# Mutating a minibinder against YjcF

The target was the putative N-acetyltransferase YjcF from Bacillota.

Target sequence: MLEENNFITVKHYNSLCEEAKYIRTEVFMKEQGFKNEFDGWDNKVSHVVLFMDGKAAGTGRLLPGEKKSIFVIGRVAVLKKYRKLHLGSAIINELEKLAKTSGGLSIELSAQCTAQGFYENLGYVASGEPYLDEFCEHIHMEKQL

Starting binder sequence: REEDRLVAGLTVDELAELLRRHGFPAVPREWLEEQFPLIAARGYTLRRAMRSARHYLRRYYPQ

Modelled complex:
């Protein structure tokens, strides 16, 4: 019996890398149907990419918030074939760690409403009414670090 | 309360003007026209429409 070795590695980027672009295209555009995925933040902020056995599997980005103590997590995506492996929570953990080392005291994010439970399990708290991003309702969520 | 007004009761022009007065003058007309039928059908108030506008502007006008 051969057991697969699953090696998760993380890379950090200071601008939009091809791996993050690929993953976001596959998940948000092709799978979910968003038309306006990339924005003016992408080449100004940090991105993380998680690799599973050398293959890019998931990504997320860290934006500055309205105050120096606040950061914003966004564009968290895991390729469909790599779901069920807790990579989403691993991405969030990496971005929270980066925020902490950068002086962050709290994280904000705009969650697709269908993902609210995932973020709640990671200690995020929703507030306010849902709002629309294209066709998809989102909810504002926050976590103190 | 102006923020509690339903979008469904407005024209697109009226919504554009209300958004401008409440601090969202940079919202492109094309975006607003695409969003208006969606948020009107969902029963959005101006307050919720402003949240959508704020989210959109953060995507395209980073600071």
């Amino acid at each position: 019996m051969l057991e697969e070795n699953n090696f998760i590695t993380v890379k950090h980027y200071n601008s939009l890398c091809e791996e993050a672009k690929y993953i976001r295209t596959e998940v948000f555009m092709k799978e979910q149907g968003f038309k306006n995925e990339f924005d003016g933040w992408d080449n100004k902020v940090s991105h993380v990419v998680l690799f599973m056995d050398g293959k890019a599997a998931g990504t997320g980005r860290l934006l500055p918030g309205e105050k120096k103590s606040i950061f914003v997590i966004g564009r968290v995506a895991v390729l469909k074939k790599y779901r069920k492996l807790h990579l989403g929570s691993a991405i969030i953990n990496e971005l929270e760690k980066l925020a902490k080392t950068s002086g962050g005291l709290s994280i904000e994010l705009s969650a697709q409403c269908t993902a609210q439970g995932f973020y709640e399990n990671l200690g995020y708290v929703a507030s306010g009414e849902p709002y629309l991003d294209e066709f998809c309702e989102h909810i504002h969520m926050e976590k103190q670090l | 309360r102006e923020e509690d007004r339903l979008v469904a009761g407005l024209t697109v022009d009226e919504l554009a003007e209300l958004l401008r007065r409440h601090g969202f003058p940079a919202v492109p007309r094309e975006w607003l026209e695409e969003q208006f039928p969606l948020i009107a059908a969902r029963g959005y108030t101006l307050r919720r429409a402003m949240r959508s506008a704020r989210h959109y502007l953060r995507r395209y006008y980073p600071q």

All structures and changes in binding described here were computational predictions, and none was checked by experiment.

## 1. H55→N, R58→M and Y60→E

The starting design served as the first reference. In its third helix, H55 lay against target Y131 and D133 and hydrogen-bonded to the latter, R58 made backbone-mediated hydrogen bonds with target W41 and P64, and Y60 grazed target N36.

The triple mutant ranked lower and was dropped. It could not be placed on the target reliably, so there were no new contacts to interpret, and no single mutation could be blamed.

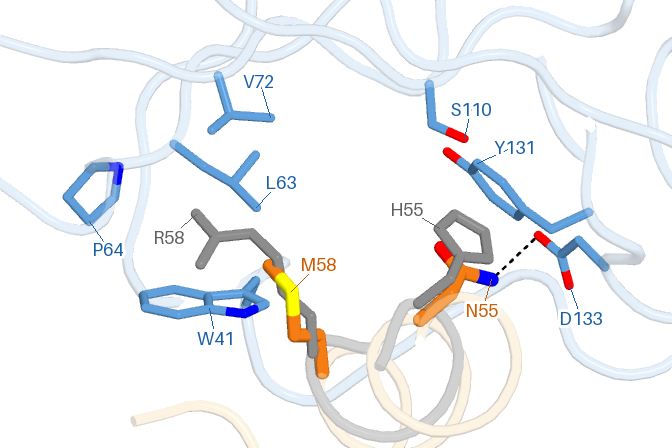
H55→N and R58→M near target W41, P64, Y131 and D133, with old side chains in gray, new ones in orange and target residues in blue. Here and below, any dashes link polar atoms that lie close in one sampled model; the discussion ignores those that don't recur across predictions.

## 2. Y60→R

Binder Y60, in helix 3, had only a glancing contact with target N36. With arginine there, the design ranked about the same, and the reference was kept.

R60 merely brushed target D39 and G40, while binder R59 shifted its packing from target D39 to D133. Position 60 was probably too peripheral for the added charge to matter.

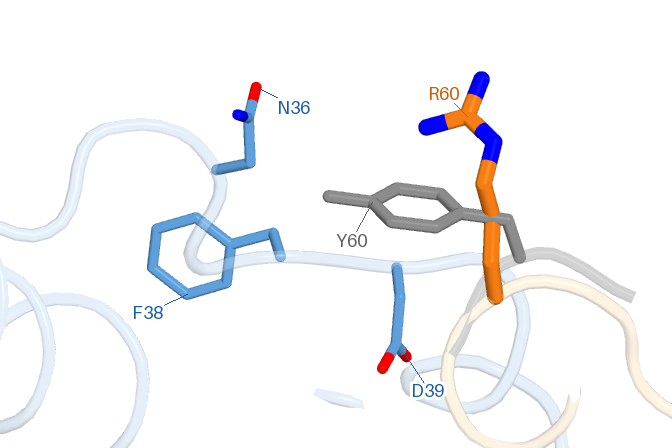
Y60→R beside target N36, F38 and D39.

## 3. R59→N

R59 in helix 3 formed salt bridges with target D133 and E134, rested on D39 and hydrogen-bonded to the backbone at N36 and G40. It also sat near the target's positively charged R75.

The mutation was computed to be roughly neutral and was not retained. N59 made only faint contacts, and binder R51 moved its hydrogen bond from target E129 to Y131. Relief of repulsion from R75 may have offset the lost salt bridges, which often contribute little when exposed to water.

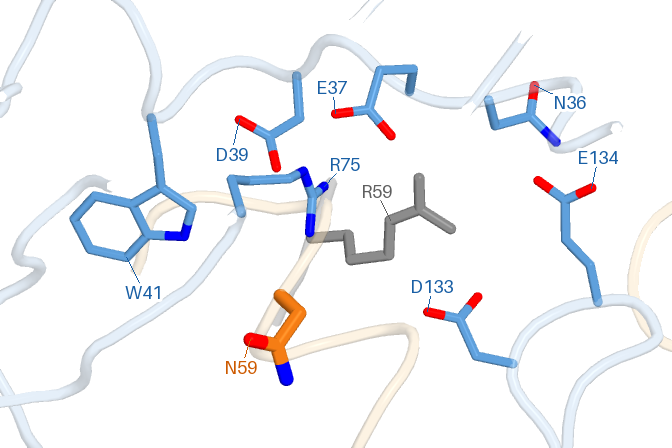
R59→N among target N36, D39, R75, D133 and E134.

## 4. I39→F

In helix 2, I39 made a hydrophobic contact with L132, on a strand of the target. The modelled interaction got stronger with phenylalanine, and this mutant became the reference.

F39 still met L132. Binder S52 gained packing against that leucine and binder R48 against target P130, although binder R42 lost its packing on L132 and Y44 its hydrogen bond to the L132 backbone. The larger, flat ring plausibly covered the leucine more fully.

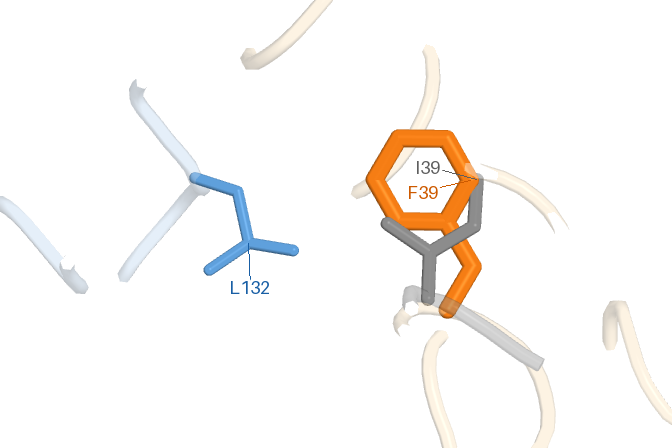
I39→F next to target L132.

## 5. Q35→Y, R48→Q and Q63→R

In the reference, Q35 of helix 2 only skimmed target L132 and E134, and the terminal Q63 hardly reached target W41. R48 of helix 3 lay against target E129 and P130, with salt bridges to E129 and E137 and a hydrogen bond to the P130 backbone.

This combination was superior by the score, and all three mutations were carried forward. Y35 packed against L132 and E134 and hydrogen-bonded to the E134 backbone. Q48 gave up the salt bridges but kept the P130 bond, R63 found no stable partner, and binder R42 gained packing on target L132 and E137. Fuller enclosure of L132 was a possible cause, though this mutant alone could not apportion credit.

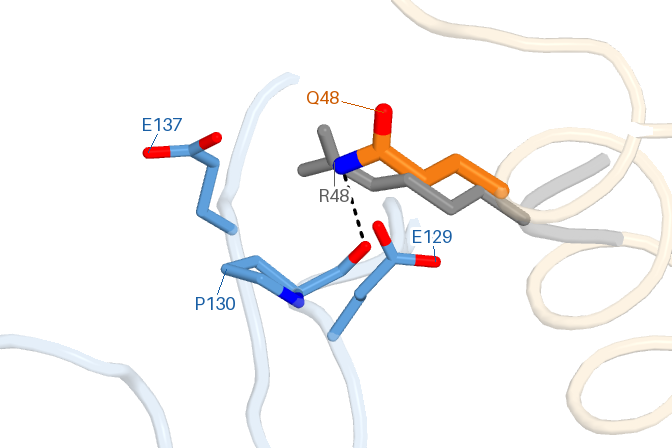
R48→Q with target E129, P130 and E137.

## 6. Q48→H

Binder Q48 rested on target E129 and hydrogen-bonded to the backbone of P130. The histidine mutant ranked far lower, so glutamine stayed.

H48 touched both residues but lacked the hydrogen bond. Binder R47 also traded its salt bridge with E129 for simple packing, and binder Y44 lost contact with target Y131. Arginine and glutamine had both reached the P130 backbone, suggesting that the site suited a flexible donor better than a rigid ring.

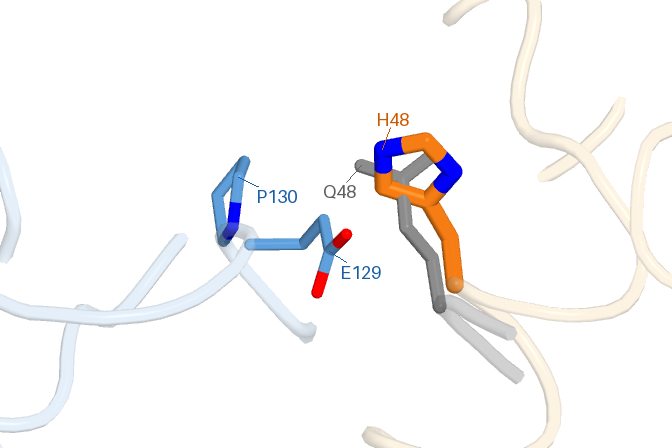
Q48→H alongside target E129 and P130.

## 7. Y44→F

Y44, in the loop between helices 2 and 3, lay against target Y131, L132 and E137 and hydrogen-bonded to E137. Removing its hydroxyl left the modelled interaction essentially unchanged, and the reference kept tyrosine.

F44 preserved the packing and also reached target P130, while binder R59 picked up contact with target D39. The ring therefore seemed to matter more than its hydrogen bond.

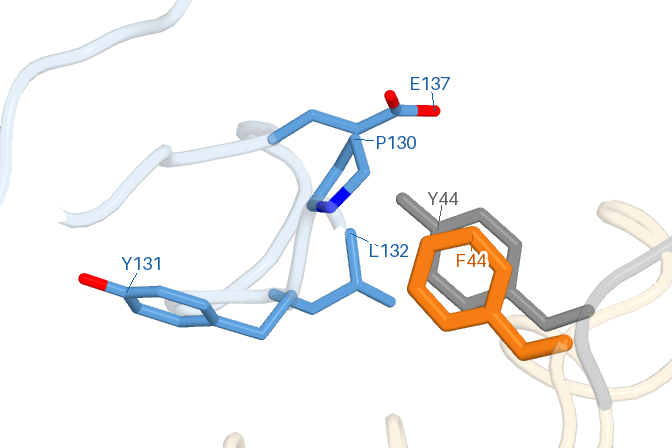
Y44→F with target P130, Y131, L132 and E137.

## 8. R58→D

By this stage, R58 in helix 3 made only marginal contact with target W41. Reversing its charge was computed to be favorable, and the mutant became the reference.

D58 hydrogen-bonded to W41 through its backbone, and binder R51 gained a hydrogen bond to target Y131. The contacts did not explain a preference for aspartate itself, since arginine had made the same backbone bond in the starting design. Less positive charge on this arginine-rich helix may have helped it settle.

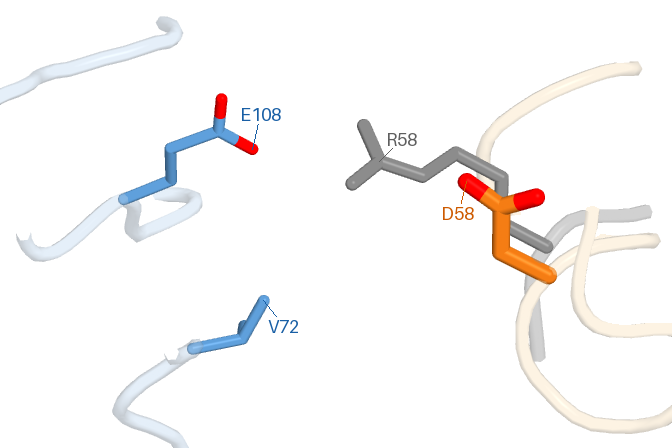
R58→D shown with target V72 and E108.

## 9. Y35→F, R51→K and D58→M

Binder Y35 contacted target L132 and E134 and bonded to the E134 backbone. In helix 3, R51 both packed against and hydrogen-bonded to target Y131, while the D58 backbone bonded to target W41.

The modelled interaction got much weaker, and the mutant was discarded. All of those hydrogen bonds disappeared, although K51 still touched Y131. F35 lay on target E134 and F135, and both it and binder R42 lost their packing on L132. Lost bonds and a less covered leucine could each have contributed, but the mutations were not separable.

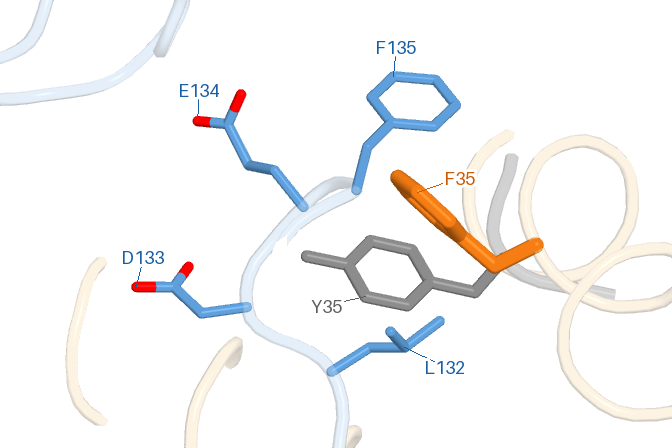
Y35→F near target L132, D133, E134 and F135.

## 10. R47→M

R47, early in helix 3, formed a salt bridge with target E129. Methionine was inferior by the score and was not adopted.

M47 had no lasting contact with the target, and binder R51 lost its hydrogen bond to target Y131. A long but neutral side chain apparently could not replace the positive charge facing this glutamate.

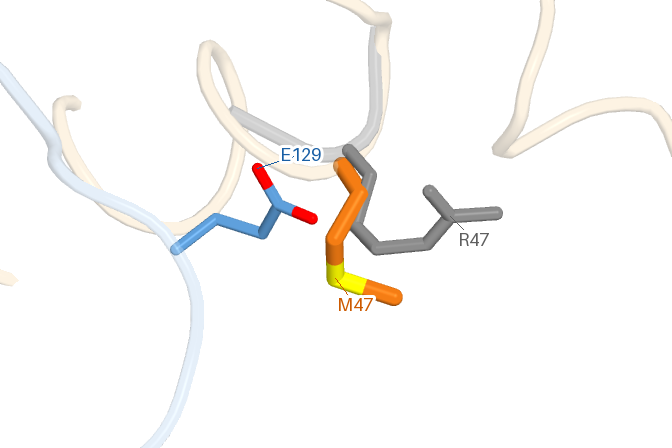
R47→M beside target E129.

## 11. Y44→W, R51→Y and R63→A

Binder Y44 sat against target P130, Y131 and L132 and hydrogen-bonded to E137. Binder R51 bonded to Y131, and binder R63 now formed a salt bridge with target E66.

Together, the mutations were computed to be strongly unfavorable, leaving the reference in place. W44 and Y51 packed broadly but made neither hydrogen bond, and A63 had no stable contact. Binder R47 also lost its salt bridge to target E129, and Q48 its bond to target P130. The bulkier rings may have displaced these polar neighbors, though the lost E66 pairing could also have mattered.

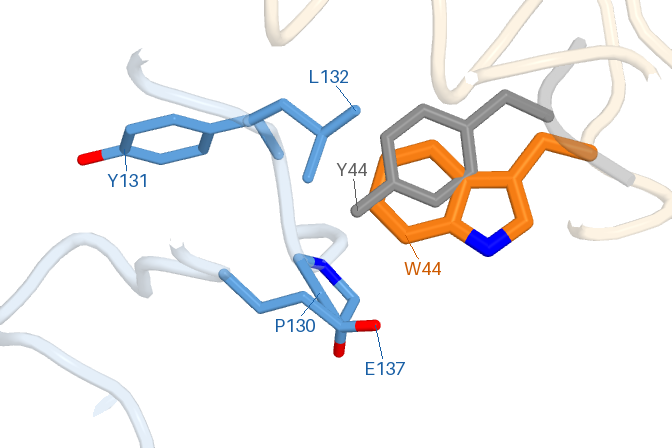
Y44→W among target P130, Y131, L132 and E137.

## 12. Y35→Q

This mutation restored the starting residue where binder Y35 lay across target L132 and E134. The mutant ranked lower, and tyrosine was retained.

Q35 still touched E134 and hydrogen-bonded to its backbone, but no longer packed on L132. This isolated one mutation from mutant 5 and suggested that tyrosine's advantage over glutamine came from its ring covering the leucine.

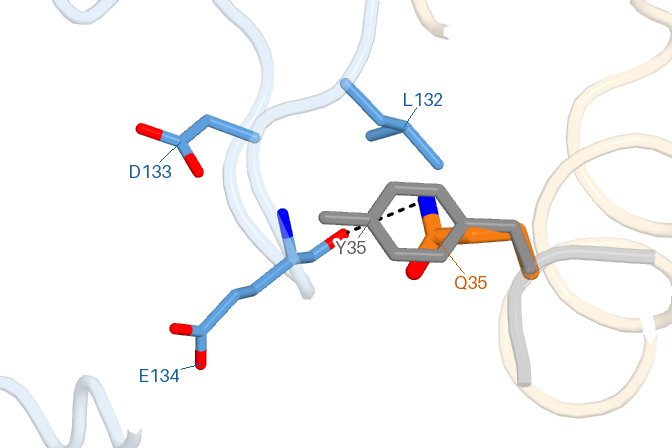
Y35→Q next to target L132, D133 and E134.

## 13. H55→E

H55 in helix 3 nestled against target Y131 and D133, with a hydrogen bond to the aspartate. Glutamate made the modelled interaction much weaker and was rejected.

E55 touched the same residues, but the hydrogen bond gave way to a close approach between two carboxylates. Charge repulsion, added to the loss of a donor, was the likely cause.

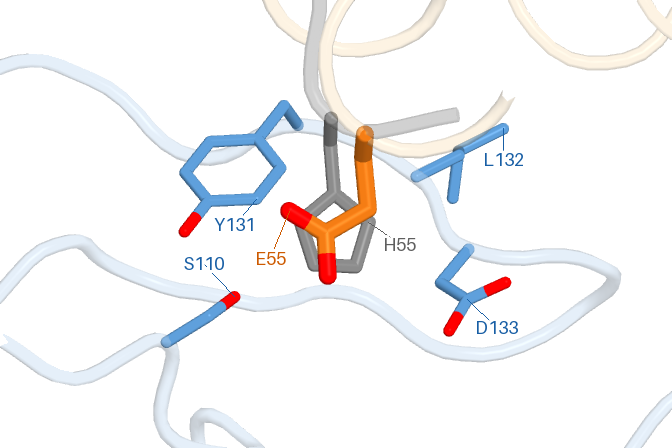
H55→E with target S110, Y131, L132 and D133.

## 14. Y35→F, R51→K and R59→K

Binder Y35 covered target L132 and bonded to the E134 backbone, while binder R51 bonded to target Y131. Binder R59 paired with target D133 and the N36 backbone, close to R75.

By the score, this mutant was far inferior, and the reference stood. K59 kept both pairings and added a salt bridge to E134, and binder Y60 gained a bond to N36. However, F35 and K51 lacked their predecessors' hydrogen bonds, and binder F35 and R42 were off L132. The resemblance to mutant 9 pointed toward Y35→F, R51→K or both, although neither was tested alone.

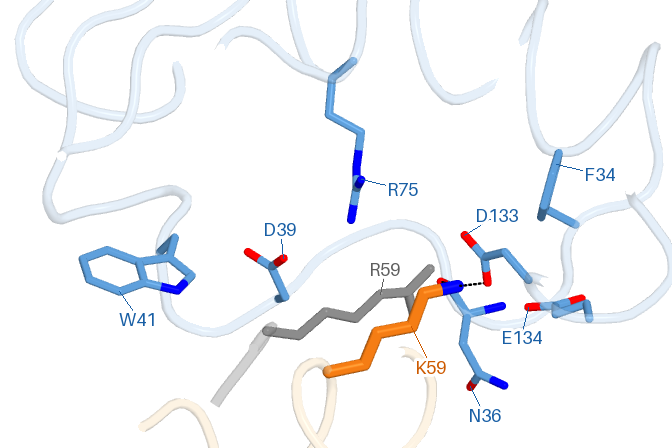
R59→K amid target N36, D39, R75, D133 and E134.

## 15. S52→A, H55→E and Y61→R

In helix 3, S52 hydrogen-bonded to the backbone of target L132, and H55 to target D133. Binder Y61, in the terminal loop, had no consistent partner.

The mutant ranked far lower and was set aside. Its modelled position was too uncertain for contacts to be read. H55→E had been very costly alone and might have sufficed here, so the effects of the other two mutations remained unknown.

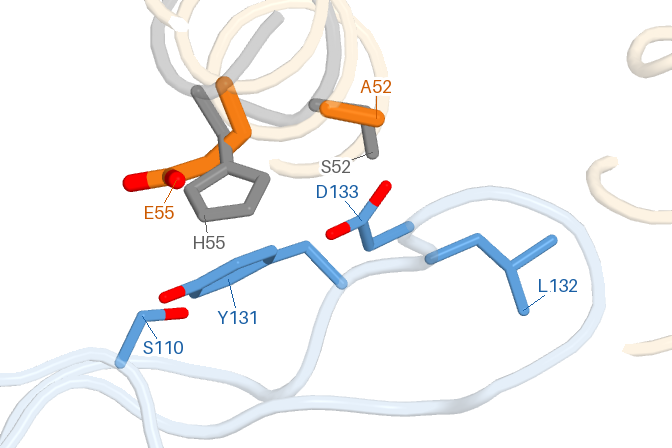
H55→E and S52→A near target S110, Y131, L132 and D133.

## 16. F39→L

F39 in helix 2 pressed against target L132. The change to leucine was computed to be unfavorable, so phenylalanine stayed.

L39 still reached L132, but binder Y35 and R42 no longer packed there, and Y35 lost its bond to target E134. With both isoleucine and leucine ranking below phenylalanine, ring size and shape appeared to count beyond hydrophobicity alone.

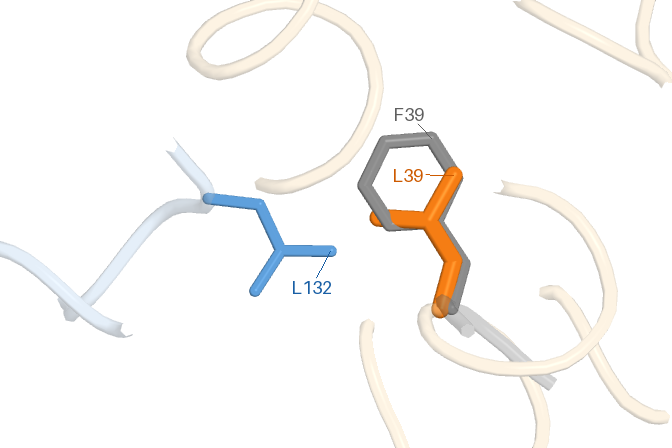
F39→L beside target L132.

## The final design and what YjcF favored

The best design was mutant 8, which carried Q35→Y, I39→F, R48→Q, R58→D and Q63→R and ranked far higher than the start.

Final binder sequence: REEDRLVAGLTVDELAELLRRHGFPAVPREWLEEYFPLFAARGYTLRQAMRSARHYLDRYYPR

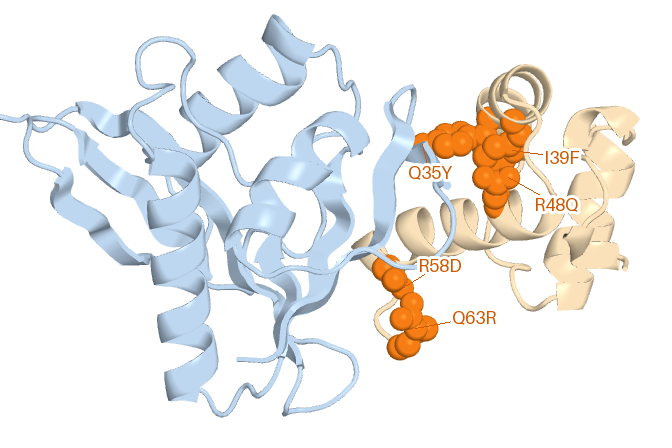
The final complex, with the target in pale blue, the binder in pale orange and side chains that differ from the start as orange spheres.

The predictions favored a binder built around the target stretch from E129 to E137, with L132 as its hydrophobic center. Aromatic side chains suited this patch: tyrosine at binder position 35, phenylalanine at 39, and either at 44.

Around that core, the models preferred a positive charge at binder position 47 facing target E129, a flexible donor such as glutamine at 48 for the target P130 backbone, and histidine at 55 beside target D133. Aspartate outranked arginine at 58, for unclear reasons. The best design also kept binder R51 and S52 bonded to target Y131 and L132, though neither was mutated alone. Binder positions 59 and 60 tolerated the single mutations tried.

The predictions argued against an acid at binder position 55, histidine at 48, methionine at 47 and smaller aliphatic residues at 39. They also disfavored combinations that uncovered target L132 or gave up the surrounding hydrogen bonds for extra bulk.